Designing a minibinder for an F-box/LRR-repeat protein

The target is an F-box/LRR-repeat protein from Stephania cephalantha.

Target sequence: MSCLRSINLSRSRFLSHTGLSNLVVNCQYLVEIDLSGVTKLTDLGALAISKASNLEKLWLAVCRLITDVGIGYIADGCRKLKLIDLRWCLGVGDLGVGLIAVKCEEIRSLYLSYVNVSLIFAQTLSLSC

Starting binder sequence: PRRLTRREVLLLALFFTFSFVASSSSSSSSSTERYSSGGQEIERRRRVVDDDDDDGGRRIRYISTFTYDGETITITVDVLLP

Folding the sequences together gives this model.
């Protein structure tokens, strides 16, 4: 377990943020983590993920308790991120997506789910370009 | 216009995608556009899929693909309808 590059933890019901933190700290070569359907994962879990500085692919589909705060942690720590799946992370809005776009310059794939798209966010990005 | 950085292309792709989602009517469609910016060739593709899906809900999937300097950025937005 010490040098894993890819781990699939999808739908894990008993994964704690402390356990995730220990995994990331001890497996510093992690490139891919699948946490889809880990519905109890909170922003503390996102903080744990943020320590995986070599992470390139992150699946968080249906992680319903993650917010823009957690995404901010991930964006700050996972600067090599190329793929992030945020489908049905309804606590993540325009701010979290913007933080990924600004800080994760390697992004090639971004998956989102929205009920509404903020017009203000779109206007802000237009002015920045 | 000058040559765009990777971050600038990503931000444009997000703007394009969100504007596309905010302004579109529900219909399946596909389009491709090419243009140059500062000697940099950029291809934009957009696609809308109105999927009467397997899980009993209705989903509109917006897919935007930007290809530039031999690289591709893909943004997919799913909008769930009641």
């Amino acid at each position: 377990m010490s040098c894993l590059r890819s781990i699939n933890l999808s739908r894990s019901r008993f994964l704690s943020h402390t356990g995730l933190s220990n995994l990331v700290v001890n497996c510093q070569y992690l490139v891919e983590i699948d946490l889809s359907g880990v519905t109890k994962l909170t922003d503390l879990g996102a903080l744990a993920i943020s320590k995986a500085s070599n992470l390139e692919k992150l699946w968080l589909a249906v992680c319903r308790l993650i917010t823009d705060v957690g995404i901010g942690y991930i964006a700050d720590g996972c600067r090599k991120l190329k793929l992030i799946d945020l489908r049905w992370c309804l606590g993540v809005g325009d701010l979290g997506v913007g933080l990924i776009a600004v800080k994760c310059e390697e992004i090639r794939s971004l998956y989102l789910s929205y009920v509404n798209v903020s017009l203000i966010f779109a206007q802000t990005l237009s002015l920045s370009c | 216009p000058r040559r765009l950085t990777r971050r600038e292309v990503l931000l444009l792709a997000l703007f394009f995608t969100f504007s596309f989602v905010a302004s579109s009517s529900s219909s399946s469609s596909s389009s491709t556009e090419r243009y140059s910016s500062g000697g940099q060739e950029i291809e934009r593709r957009r696609r809308v899929v109105d999927d009467d899906d397997d899980d009993g809900g209705r989903r509109i999937r917006y897919i935007s693909t930007f290809t530039y300097d031999g690289e591709t950025i893909t943004i997919t937005v799913d909008v769930l309808l009641p």

Every structure and every effect on binding described here comes from computer prediction, and none is measured.

Problem: What happens when the binder takes three swaps, Leu11 to Phe in its helix, Ser37 to Glu in its first strand and Thr74 to Ile in its fourth?

Solution: The design is predicted to bind worse, so the starting binder remains the parent sequence. There, Leu11 rests against target Leu125, the backbone of Thr74 pairs with target Arg108 and Leu110, and Ser37 has no lasting contact. The new design has no reliable placement, leaving the cause open.

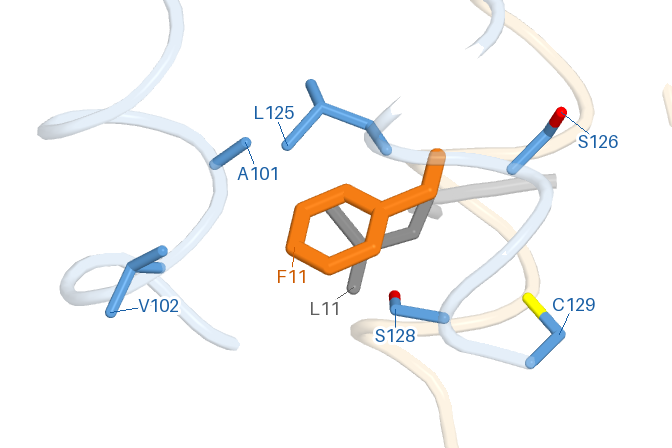
Leu11 to Phe near target Ala101, Val102 and Leu125, with the old side chain gray, the new one orange and target residues blue. Dashes in these pictures mark polar contacts in a single prediction; the text follows the consensus of the predictions, so the two can differ.

Problem: What does the binder's Leu11 to Phe do alone?

Solution: Predicted affinity is about the same, and the parent sequence stays. The larger ring keeps target Leu125 and also reaches Ala101 and Val102, a hydrophobic patch that seems to accept either side chain. The previous loss therefore probably involves the other swaps.

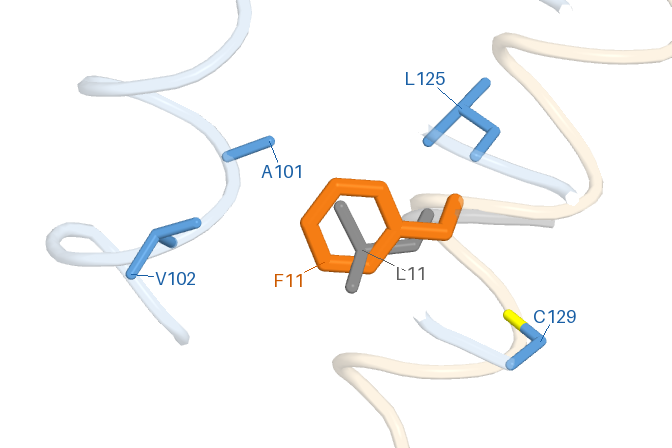
Leu11 to Phe with target Ala101, Val102, Leu125 and Cys129.

Problem: How does Arg59 to Leu, in the binder's third strand, affect binding?

Solution: It is predicted to strengthen binding, and this design becomes the parent sequence. Arg59 has no stable partner, whereas leucine packs against target Trp88. A compact hydrophobic side chain plausibly covers that aromatic ring better than a flexible, charged one.

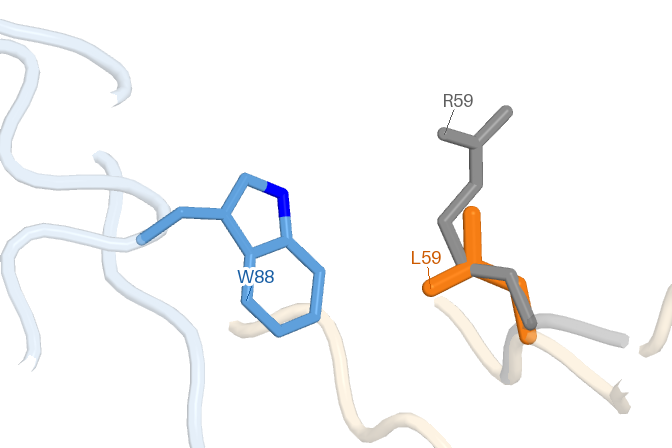
Arg59 to Leu beside target Trp88.

Problem: What follows from Arg6 to Glu in the binder's helix, with Asp78 to Tyr in its fourth strand?

Solution: Predicted affinity is far lower, and both swaps are dropped. Arg6 lies against target Glu105 and Glu106, though also near Arg108, while the backbone of Asp78 pairs with target Leu112 and Tyr114. The new complex is too uncertain to read. Glu6 might be repelled by the acidic pair, or the bulky tyrosine might disturb the strand pairing.

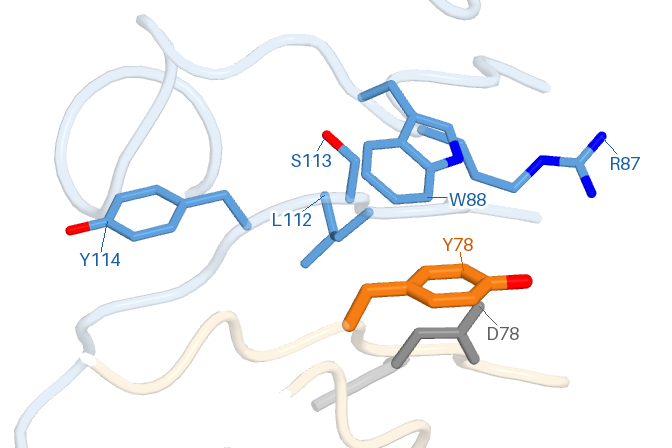
Asp78 to Tyr with target Arg87, Trp88, Leu112 and Tyr114.

Problem: How does the binder fare with Arg6 to Ser and Arg7 to Tyr in the helix, plus Ile73 to Arg and Val79 to Ile in the fourth strand?

Solution: It is predicted to bind much worse, so the parent sequence stands. No dependable pose emerges, but there are several suspects. Tyrosine cannot replace the salt bridge from Arg7 to target Glu105, and Arg7 also hydrogen bonds to the backbone of target Val102. Ser6 removes another positive charge from this acidic loop, and Arg73 puts one where isoleucine lay against target Arg108. Val79 only grazes target Tyr114 and Val115.

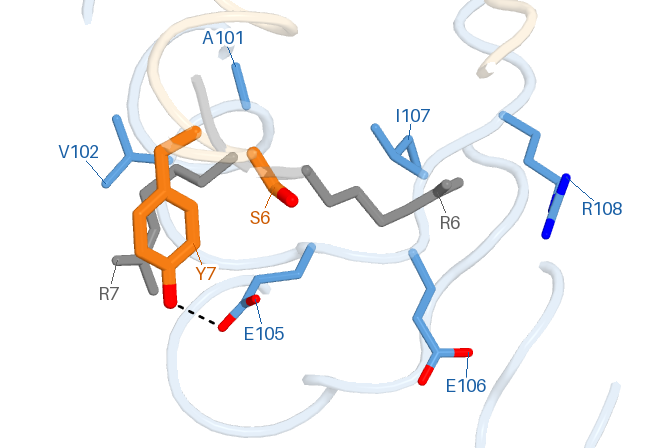
Arg7 to Tyr and Arg6 to Ser near target Val102, Glu105, Glu106 and Arg108.

Problem: What comes of Leu10 to Tyr and Phe15 to Leu, both in the binder's helix?

Solution: The pair is predicted to weaken binding greatly and is discarded. Leu10 nestles against target Ala101 and Ile107, and Phe15 touches target Ser126. Tyrosine may be too large for the first site, though the model cannot place this design with confidence and neither swap is tested alone.

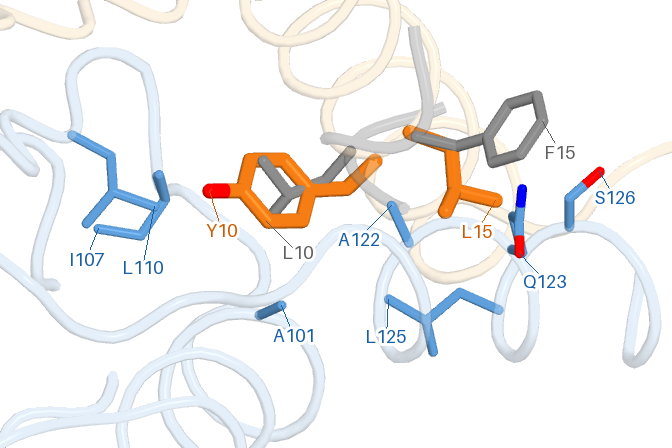
Leu10 to Tyr and Phe15 to Leu with target Ala101, Ile107 and Ser126.

Problem: What if the binder's Leu11 to Phe is combined with Arg47 to Glu in its second strand?

Solution: Predicted affinity is higher, and both swaps enter the parent sequence. Phe11 again extends from target Leu125 to Ala101 and Val102, while position 47 makes no lasting contact either way. Elsewhere, binder Asp78 gains a salt bridge to target Arg87, and binder Arg6 stops packing against target Glu105. Since Phe11 alone was neutral earlier, Glu47 may help indirectly, but the contacts do not show how.

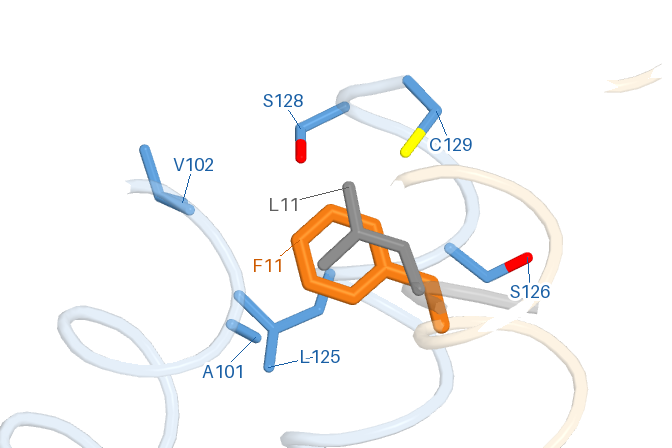
Leu11 to Phe with target Ala101, Val102, Leu125 and Ser126.

Problem: What is the effect of Thr72 to Ser and Leu80 to Tyr in the binder's fourth strand?

Solution: Predicted binding is essentially unchanged, and neither is kept. Position 72 just brushes target Arg108 in both forms. Tyr80 lies more fully against target Trp88 than leucine does, but the added aromatic contact brings no evident gain.

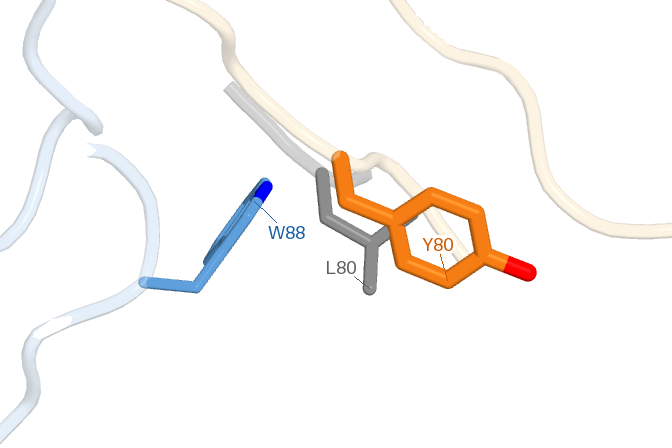
Leu80 to Tyr beside target Trp88.

Problem: How does the binder respond to Phe15 to Arg and Val21 to Ile in the helix, Ser25 to Ala in a loop, and Leu81 to Ile in the fourth strand?

Solution: The design is predicted to bind better and is the new parent sequence. Phe15 lay against target Gln123, whereas Arg15 only skims Ser126, so a ring appears unnecessary on this polar edge. Position 21 shifts from target Tyr114 to Val117, Ile81 lightly touches target Asn116, and position 25 stays out of contact.

Binder Val79 now meets target Val117, and binder Leu80 gains a backbone hydrogen bond to target Asn116, although Phe11 loses target Leu125. Longer strand pairing could explain the gain, which belongs to the swaps as a group.

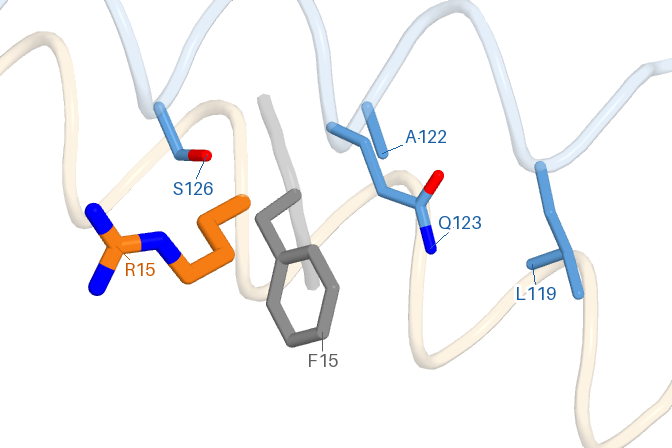
Phe15 to Arg with target Ala122, Gln123 and Ser126.

Problem: What do the binder swaps Ser19 to Ala in the helix, Gln40 to Ile in the second strand and Thr74 to Ile in the fourth do together?

Solution: They are predicted to strengthen binding, and all are carried forward. The contacts offer no explanation: positions 19 and 40 have no steady partners, Ile74 keeps the backbone bonds to target Arg108 and Leu110, and binder Phe18 loses target Ala122. Alanine favors helices and isoleucine favors strands, so the binder's own fold may benefit.

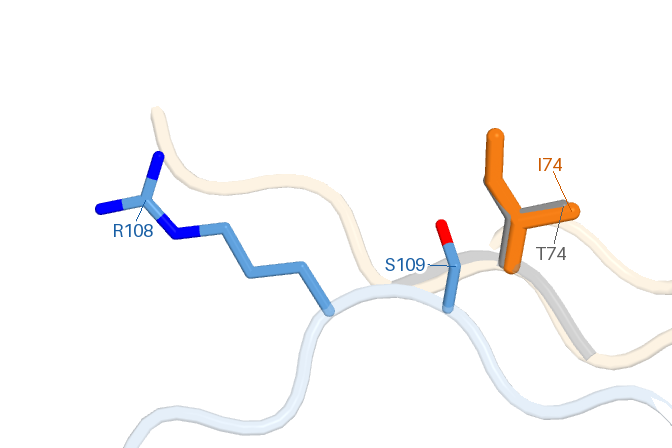
Thr74 to Ile near target Arg108 and Ser109.

Problem: What happens with Leu14 to Glu in the binder's helix and Val77 to Leu in its fourth strand?

Solution: Predicted affinity falls sharply, and the parent sequence is retained. Leu14 packs against target Phe121 and Leu125, and Val77 against target Leu112 and Tyr114. With no trustworthy new pose, one can only infer that a charge is costly among these hydrophobic groups, or that Leu77 fits poorly.

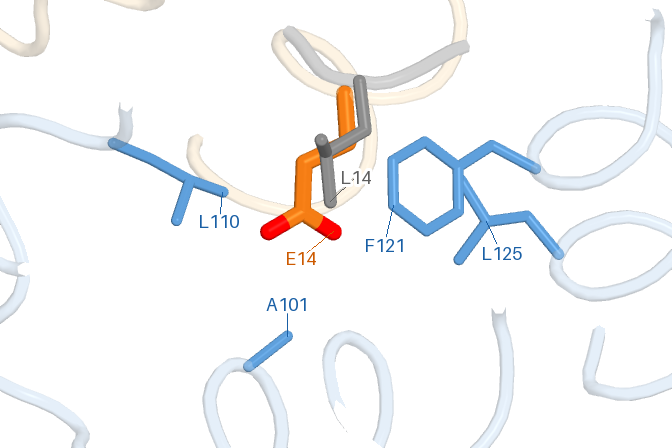
Leu14 to Glu, laid onto the parent's pose, with target Leu110, Phe121 and Leu125.

Problem: And with tyrosines, Leu14 to Tyr in the binder's helix and Ile73 to Tyr in its fourth strand?

Solution: This design is predicted to bind far worse and is set aside. Tyr14 keeps target Leu125 but trades Phe121 for Leu112, while Tyr73 lies against target Arg108 as isoleucine did. Binder Arg6 gains a salt bridge to target Glu106, and binder Leu10 and Ile75 pick up target Arg108 and Leu110, respectively. However, Phe11 loses target Ala101 and Leu59 loses target Trp88, suggesting that the added bulk shifts the binder.

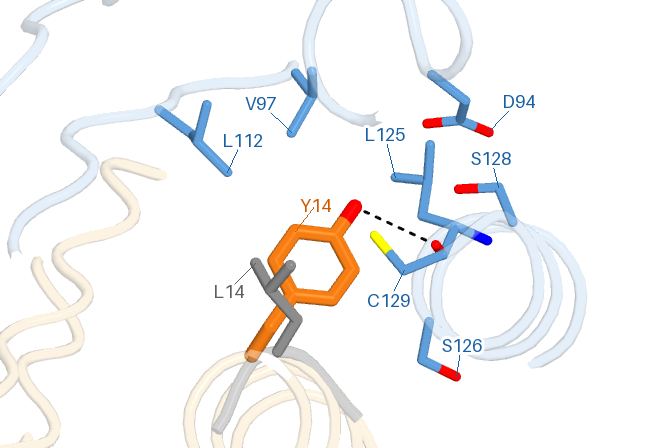
Leu14 to Tyr with target Val97, Leu112 and Leu125.

Problem: How do Arg44 to Gln and Val49 to Leu, in the binder's second strand, affect binding?

Solution: Predicted affinity rises, and both join the parent sequence. Neither position has a steady target contact before or after, so the interface does not account for the gain.

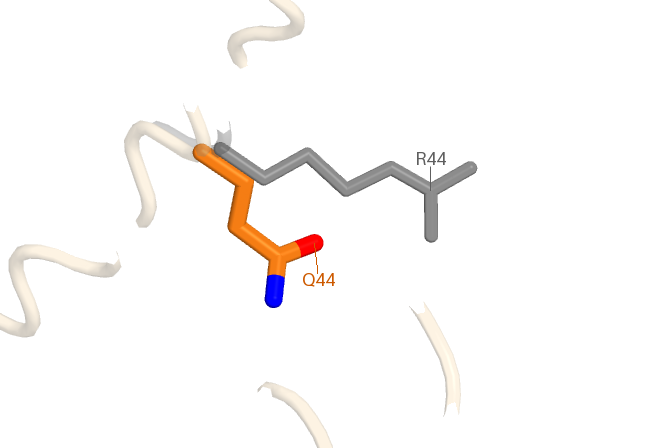
Arg44 to Gln, with no target residue close enough to draw.

Problem: What about Ser36 to Val in the binder's first strand, with Pro82 to Gln at its very end?

Solution: The pair is predicted to strengthen binding and is adopted. Gln82 makes a backbone hydrogen bond to target Asn116, where proline had no stable contact, and binder Leu80 regains its own backbone bond to Asn116. Proline lacks a backbone NH, so replacing it may help secure the strand's end. Val36 makes no lasting contact, but could help by favoring strand structure.

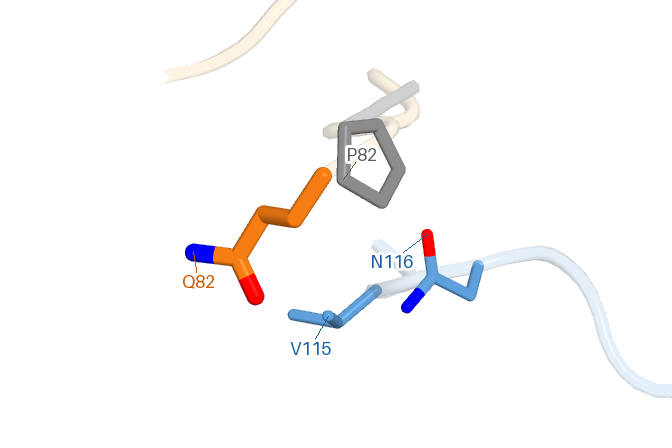
Pro82 to Gln beside target Val115 and Asn116.

Problem: What results from Glu71 to Gln and Ile74 to Thr in the binder's fourth strand?

Solution: The design is predicted to bind about equally well, and the parent sequence stays. Gln71 gives up the salt bridge to target Arg108, which thus seems dispensable. Position 74 pairs with target Arg108 and Leu110 through its backbone, which probably explains why either side chain serves.

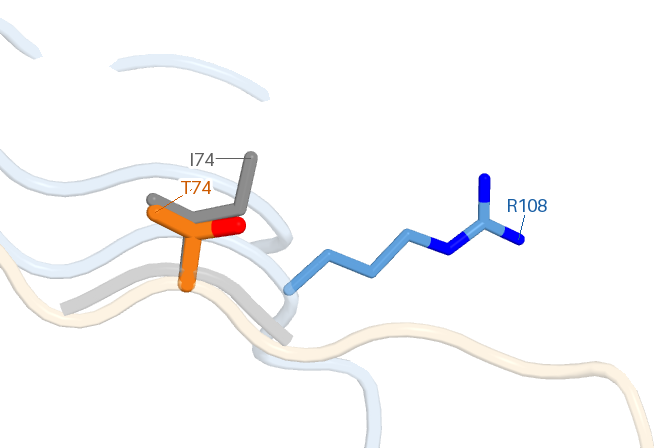
Ile74 to Thr beside target Arg108.

Problem: How does the binder fare with Leu14 to Phe in the helix, Leu59 to Met in the third strand and Val79 to Ala in the fourth?

Solution: Predicted affinity is much lower, so none is kept. Leu14 touches target Val97 in this parent, and phenylalanine adds Leu110 and Leu125. Met59 retains target Trp88. Ala79 settles against target Tyr114, where valine grazed Tyr114, Asn116 and Val117, and binder Arg15 gains a hydrogen bond to target Ser126.

Yet binder Leu80 loses target Trp88, and both Leu80 and Gln82 lose their backbone bonds to target Asn116. The loosened strand end may outweigh the new packing, though no single swap can be blamed.

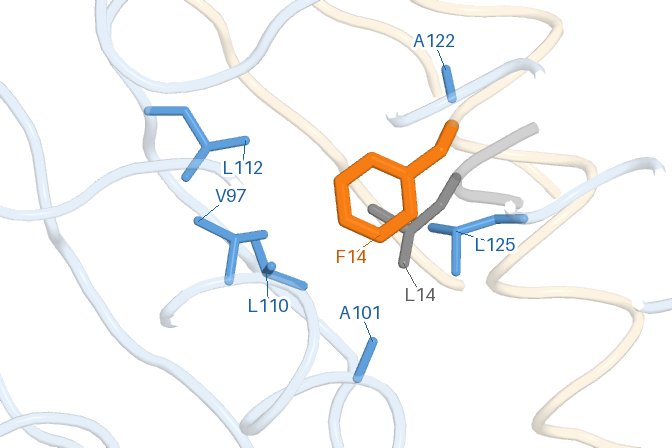
Leu14 to Phe with target Val97, Leu110 and Leu125.

Problem: What happens with Phe11 to Leu in the binder's helix and Arg61 to Gln in its third strand?

Solution: Predicted affinity holds level, and the parent sequence is unchanged. Phe11 packs against target Ala101, Val102 and Cys129, while leucine only skims the first two. Gln61 removes a positive charge from beside target Arg87. Either both effects are small or they cancel.

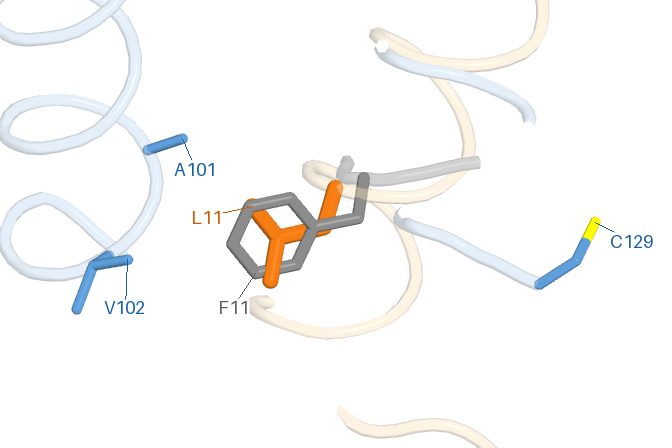
Phe11 to Leu with target Ala101, Val102 and Cys129.

The best design overall is the parent sequence formed when Ser36 to Val and Pro82 to Gln joined the earlier accepted swaps. It is predicted to bind far better than the starting binder, with a confidently modelled interface.

Final binder sequence: PRRLTRREVLFLALRFTFAFIASSASSSSSSTERYVSGGIEIEQRREVLDDDDDDGGRLIRYISTFTYDGETIIITVDVLIQ

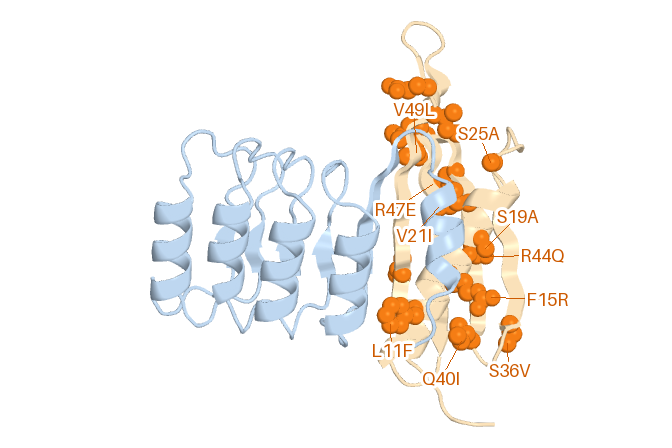
The final complex, with the target pale blue, the binder pale orange and side chains that differ from the start as orange spheres.

The predictions favor a binder that pairs a strand with the target from Arg108 to Asn116, using the backbones of binder positions 74, 76, 78, 80 and 82. Position 74 accepts threonine or isoleucine, and the strand's end appears better without proline. Binder Ile73, Val77 and Asp78 are safest retained, although each was changed only alongside other swaps. The clearest single gain is leucine in place of arginine at binder position 59, against target Trp88.

On the binder's helix, the predictions favor Arg6 and Arg7 by the acidic loop around target Glu105, Leu10 against target Ala101 and Ile107, and Leu14 against the hydrophobic surface by target Val97. Position 11 takes leucine or phenylalanine, and Phe18 rests on target Tyr114. The changes to avoid are those found in designs predicted to bind far worse, always with companion swaps: loss of the two helix arginines, tyrosine at position 10, and an acidic or aromatic side chain at position 14.